User: The target is a chalcone isomerase domain-containing protein from Gammaproteobacteria.

Target sequence: MIYKVSFLLIALMSVKQTFAEELTTAPLYKQYDSWSYDHYRVITNNTRTLWFVDYYAISHRQNAQGDNALILTFIPDKLTQQKVRTATIEALEGSNLGINIHDPSIQKLANSLSVSLVKGDVIAIIYNGKSMQVQHNSDVIYQARSTSQQSMALSNIWLGESPVDDLL

Starting minibinder: MSLTLELDERGKYHVAGYIMGDLFEKEFKDEEELLARYRRHRNSKSPENREFARHLMELIEQIRRLMREEAQ

Advisor: All the structures and outcomes that follow are computed predictions, untested by experiment.

User: What's the binding verdict on S46D in the binder?

Advisor: Indifferent, with no real change predicted. The binder's loop residue S46 only grazes target R48, V164 and D165, whereas aspartate forms a salt bridge with R48. Exposed charge pairs often gain little over contact with water, which may apply here. The starting design remains the parent, the design to beat.

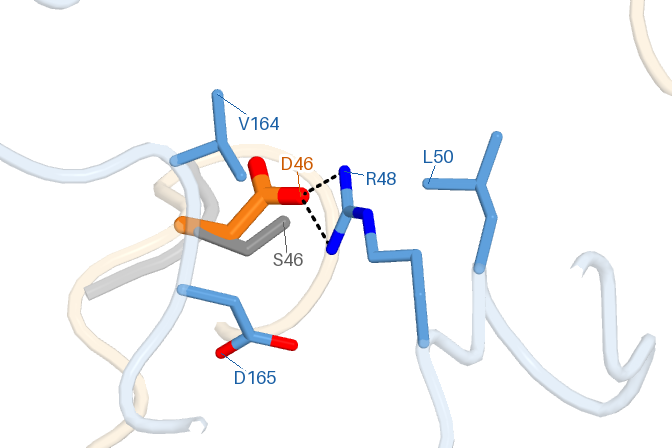
S46D beside target R48, L50, V164 and D165, with the old side chain gray, the new one orange and target residues blue. Throughout, dashed lines are the polar contacts of just the one model drawn; the text goes by what most predictions agree on, which may be fewer bonds.

User: Give me a call on D22Y+S46E+H55F: keep, cut, or indifferent?

Advisor: Cut; predicted binding worsens sharply. In the parent, binder D22 on the third strand pairs with target K83, and H55 in the second helix rests against target F7. Tyrosine cannot supply that salt bridge, which is a plausible cost. But the candidate has no reliable placement on the target, and the three mutations cannot be judged separately.

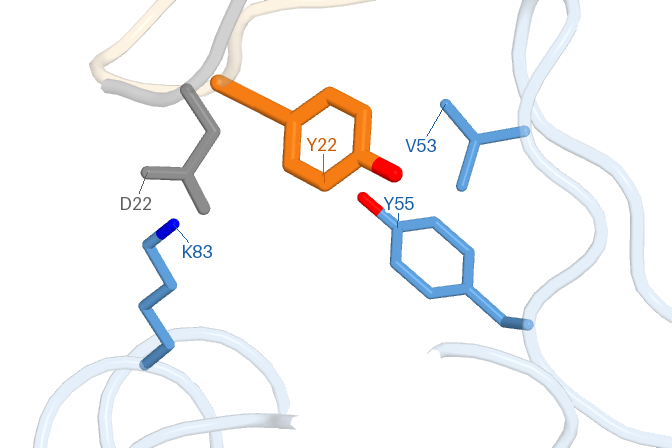
D22Y with target V53, Y55 and K83.

User: Is binding lower or higher after E9G+R40Q+M67R?

Advisor: Lower, as predicted, so the parent stays. Binder R40 in the first helix hydrogen-bonds to target T49 and the backbone of T47, while binder E9 and M67 lean on target I2 and Y3, respectively. Glutamine has less reach than arginine, glycine removes a side chain, and arginine puts charge where methionine packed. Any of these could matter, and the new contacts are uncertain.

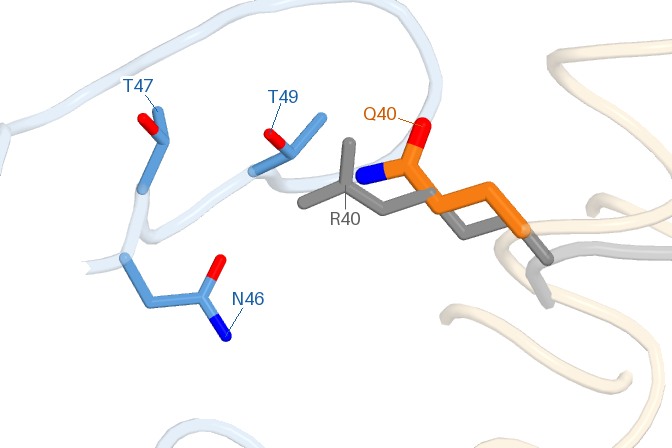
R40Q with target N46, T47 and T49.

User: Imagine a binder that differs from the parent only by E25D. How would its affinity compare?

Advisor: Its predicted affinity is much lower, and it finds no convincing pose. Binder E25 hardly meets target F52, so contacts don't explain the drop. Aspartate generally suits strands less well than glutamate and might unsettle the third strand, where binder F24 and K26 both touch target F52.

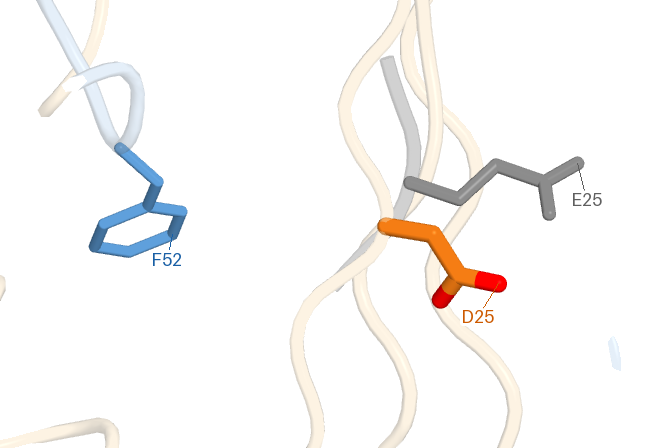
E25D beside target F52.

User: Quick sanity check on E6K+E48R+L66A: gain, loss, or wash?

Advisor: A large predicted loss, with no dependable pose. Binder E6 forms a salt bridge with target K4, binder E48 lies against target L50, and binder L66 against target Y3. The candidate reverses two charges, one directly opposite a lysine, and trims a hydrophobic side chain. Repulsion and lost packing are both possible causes.

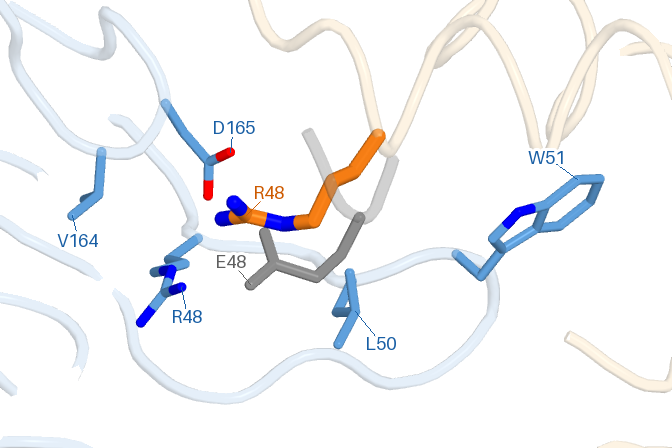
E48R with target R48, L50, W51, V164 and D165.

User: How does the verdict fall on Y18F?

Advisor: Unfavorable; weaker binding is predicted. Binder Y18, on the second strand, makes only glancing contact with target W51, and phenylalanine merely removes its hydroxyl. The candidate's placement becomes uncertain, for no reason the contacts reveal.

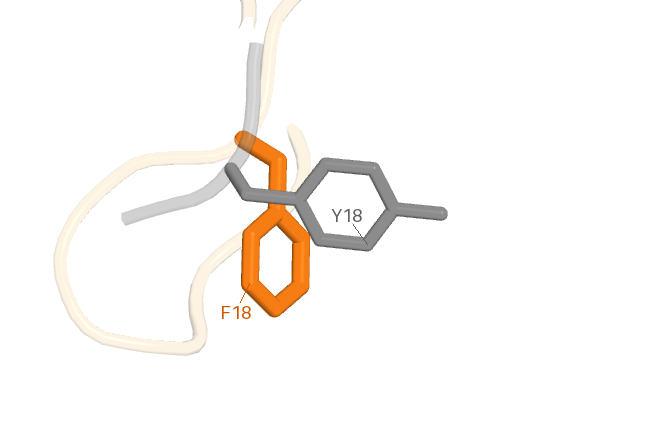
Y18F, with no target residue near enough to be drawn.

User: Should I keep or cut L5A, or is it indifferent?

Advisor: Cut; modelled binding worsens. Binder L5, on the first strand, shares a backbone hydrogen bond with target V5. Alanine could still make that bond, but no trustworthy pose emerges. The smaller side chain may support the binder's own strand less well.

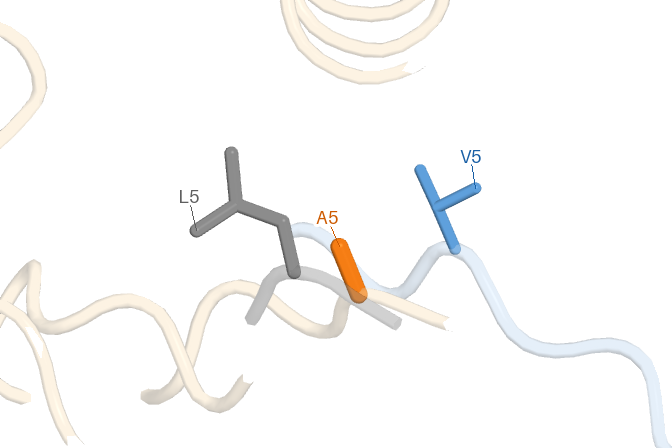
L5A beside target V5.

User: Does M20I leave binding lower or higher?

Advisor: Lower, by prediction. Binder M20 sits in the loop after the second strand, nestling against target Y55 and K83 and hydrogen-bonding to K83 through its backbone. Isoleucine is also hydrophobic, but shorter and branched close to the backbone. With no clear pose to inspect, I can only infer that methionine's reach and flexibility fit better.

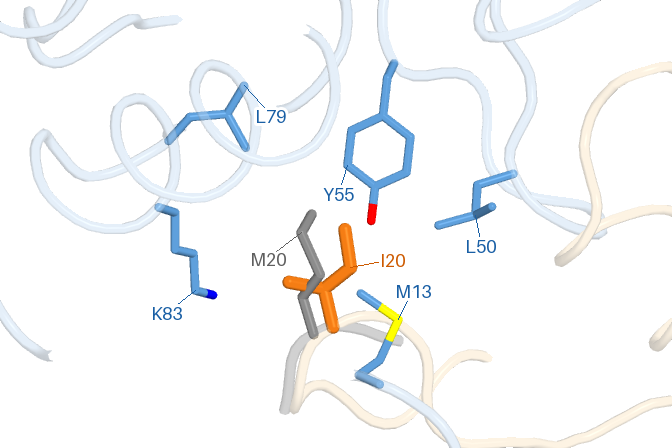
M20I with target M13, L50, Y55, L79 and K83.

User: Suppose the only difference from the parent is V15L. How does affinity compare?

Advisor: It is predicted to be higher. Binder V15, on the second strand, presses against target F52, and leucine keeps that partner. Its extra carbon and longer reach probably cover the aromatic ring better. This candidate becomes the parent.

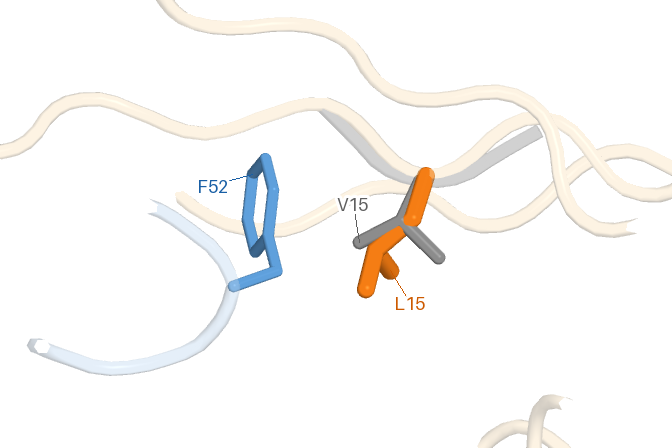
V15L beside target F52.

User: Is T4V+I19E+H55E a gain, a loss, or a wash?

Advisor: A large computed loss. Binder I19, on the second strand, lies against the hydrophobic target residues L50, W51 and V53, where a glutamate's charge would be costly to bury. That is a likely cause, but valine also removes binder T4's hydrogen bond to target S6, and H55E puts charge beside target F7. No reliable pose remains to tell them apart.

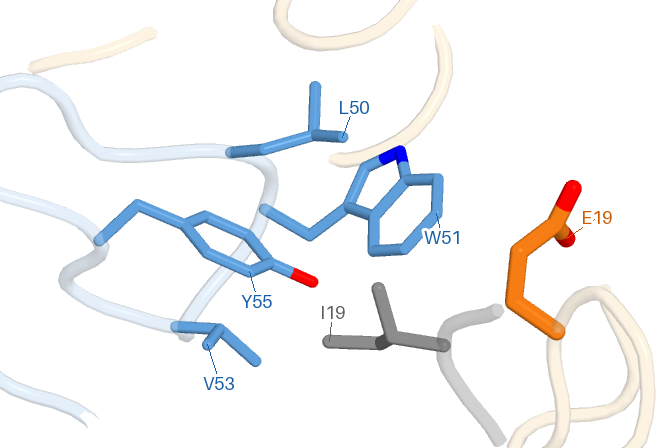
I19E with target L50, W51, V53 and Y55.

User: What's the verdict on E48I?

Advisor: Strongly unfavorable, with far weaker binding predicted. Binder E48 in the second helix touches target L50, so a hydrophobic replacement might seem suitable, yet the pose becomes uncertain. Glutamate may suit the local helix or the positive charge of nearby target R48. That would also fit the earlier candidate containing E48R, though it remains an inference.

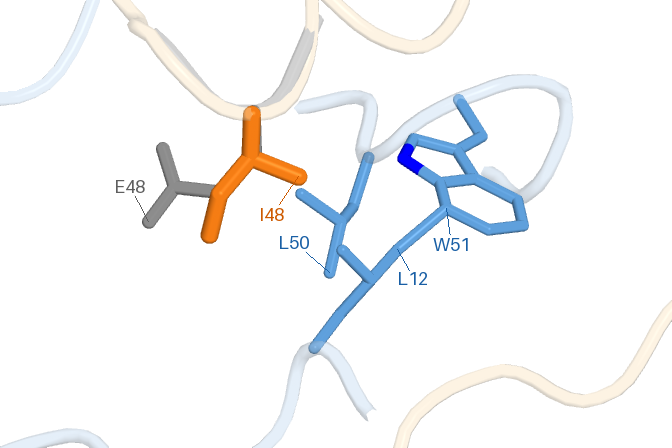
E48I with target L12, L50 and W51.

User: What's your call on K26M+E51K+E58T?

Advisor: Cut; expected binding falls steeply, and the candidate cannot be placed with confidence. Binder K26 lies along target F52, and methionine keeps a long chain but loses the charge. In the second helix, binder E51 has no lasting target contact and E58 just brushes target F7. Changing those could disturb the binder itself, so K26M cannot take the blame alone.

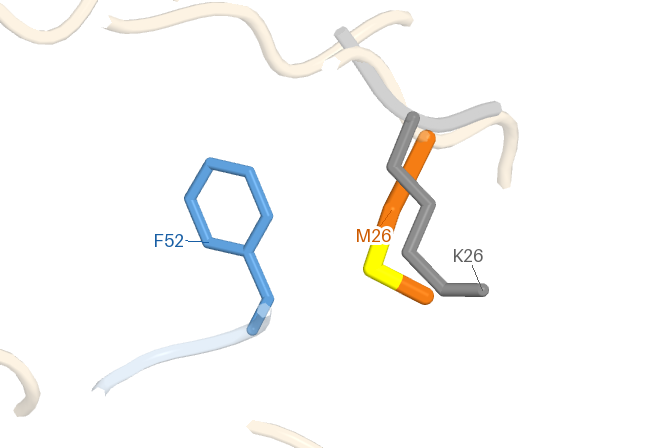
K26M beside target F52.

User: After Y18G+K26E+F52L, is binding lower or higher?

Advisor: Much lower in the prediction, with no settled pose. The binder's own F52, in the second helix, packs against target W51 and F52, and leucine offers them less surface. K26E reverses the charge beside target F52, while Y18G puts a flexible glycine into a strand. All three are plausible liabilities.

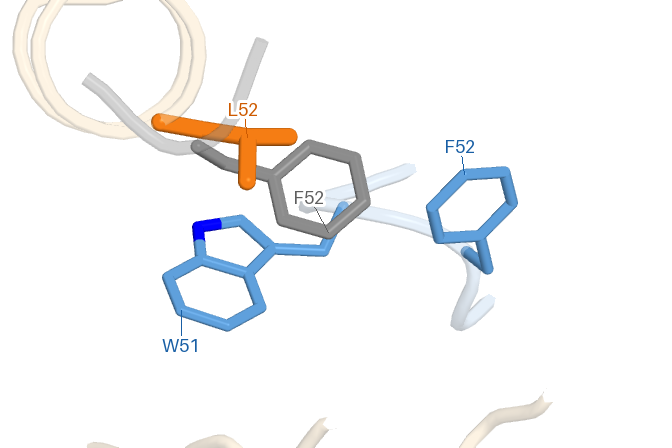
Binder F52L with target W51 and F52.

User: Picture the parent with only K26G. How would affinity compare?

Advisor: Predicted affinity is far lower. Binder K26 rests on the ring of target F52, and glycine all but loses that contact. This single mutation suggests that the lysine matters, perhaps through its long hydrocarbon stem, although glycine may also loosen the strand.

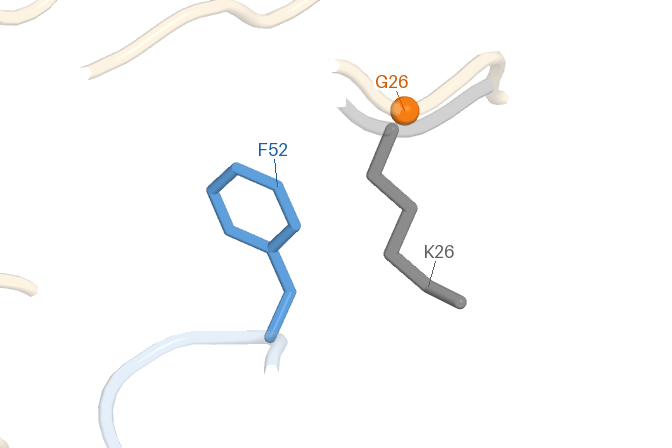
K26G beside target F52.

User: Gain, loss, or wash for F24K+S46D+E70A?

Advisor: A large predicted gain, making this the new parent. Binder K24 keeps the phenylalanine's contacts with target F52 and V53, presumably packing with its stem while its charge stays in water. Binder D46 forms a salt bridge with target R48, A70 gives up the glutamate's hydrogen bond and packing with target Y3, and binder I19 now also reaches target F52. S46D alone was flat earlier, which points toward the other mutations or the combination, without singling one out.

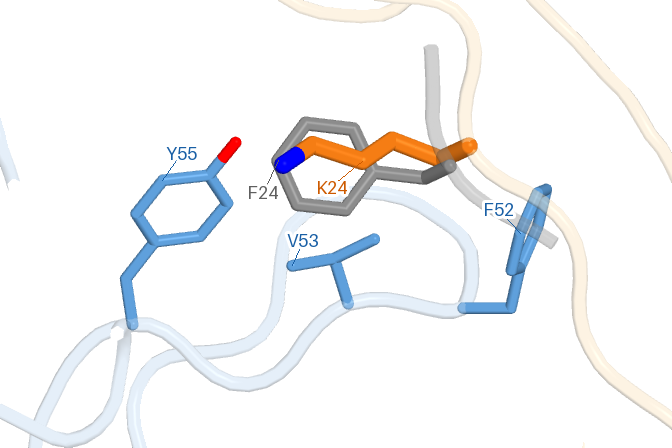
F24K with target F52, V53 and Y55.

User: What's the binding verdict on Y18F in this parent?

Advisor: Indifferent; predicted binding hardly moves, and the parent keeps Y18. Either ring only skims target W51. The same mutation was unfavorable in the starting design, so its effect seems to depend on the rest of the binder.

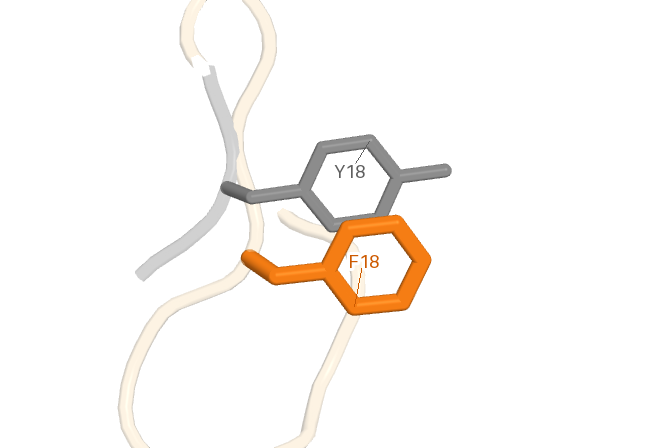
Y18F in this parent, with no target residue close enough to show.

User: Give me a call on Y18L+I19L+D46A.

Advisor: Keep; predicted binding improves, and this becomes the parent. Binder L19 holds on to target L50, W51, V53 and Y55 but drops the contact with F52, while binder L18 stays marginal to target W51. Binder A46 trades the salt bridge with target R48 for packing against D165, and binder K45 loses touch with target P163. Leucine may fit the hydrophobic patch better, or removing an acid near target D165 may help. Credit cannot be divided, but the salt bridge appears dispensable.

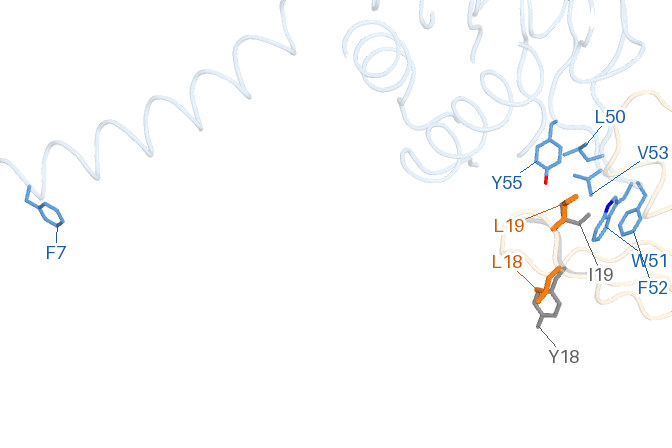
I19L and Y18L with target F7, L50, W51, F52, V53 and Y55.

User: Is binding lower or higher with L18P+E25M+K26R?

Advisor: Far lower, as modelled, so the parent stands. Binder R26 still touches target F52 and adds a hydrogen bond to its backbone and a salt bridge with target D54. Binder R37 also pairs with D54 but leaves target F52, while binder L3 loses target W51 and binder R40 swaps its bond to target T49 for the backbone of T47. Binder positions 18 and 25 remain peripheral. Proline lacks the backbone NH used in strand pairing and may distort the sheet, though its effect is not isolated.

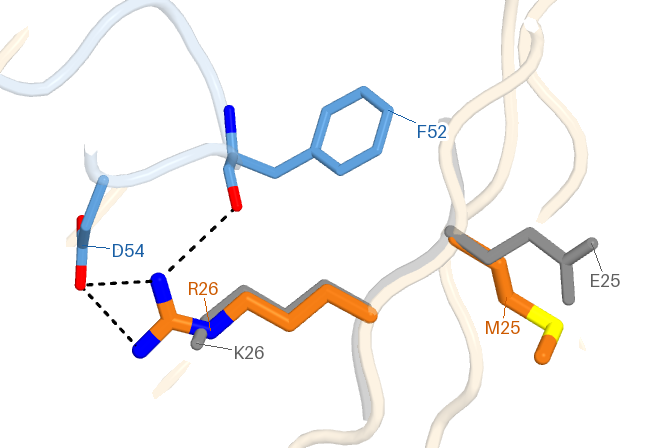
K26R and E25M with target F52 and D54, the old binder laid onto the new pose.

User: Which design comes out best overall?

Advisor: The one carrying V15L+Y18L+I19L+F24K+S46A+E70A relative to the start. It is predicted to bind far better, with a confidently modelled interface.

Final sequence: MSLTLELDERGKYHLAGLLMGDLKEKEFKDEEELLARYRRHRNSKAPENREFARHLMELIEQIRRLMREAAQ

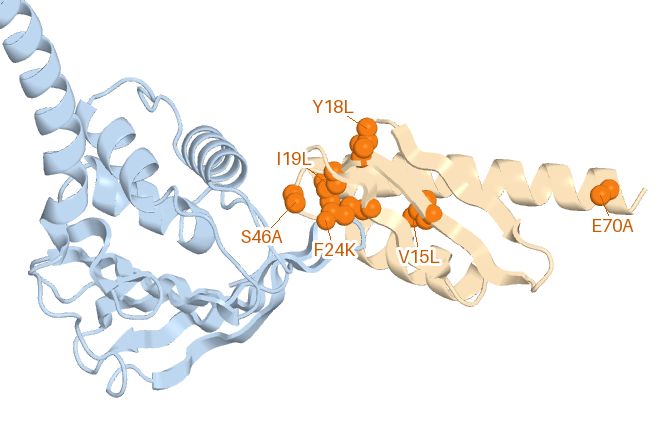
The whole final complex, with the target pale blue, the binder pale orange and side chains that differ from the start as orange spheres.

User: What does this target want from a binder?

Advisor: The predictions favor hydrophobic cover for target L50, W51, F52, V53 and Y55. Binder L15, L19, M20 and F52 provide much of it, helped by M1 and L3, while the long lysines K24 and K26 lie against target F52. Among single mutations, leucine beats valine at binder position 15, and methionine beats isoleucine at 20.

Polar contacts complete the interface. Binder R37, H41 and N49 hydrogen-bond to the backbone of target W51, binder R40 and N49 to target T49, and binder D22 pairs with target K83. Binder S44, K45 and the small A46 meet the target loop at D165 and D166.

The predictions argue against shrinking binder L5 or K26 and against E25D or E48I. Less certainly, since these come in combinations, they disfavor charge at binder position 19 and glycine or proline at 18. Extra salt bridges alone are no sign of stronger predicted binding; preserving the packing around target W51 and F52 looks more important.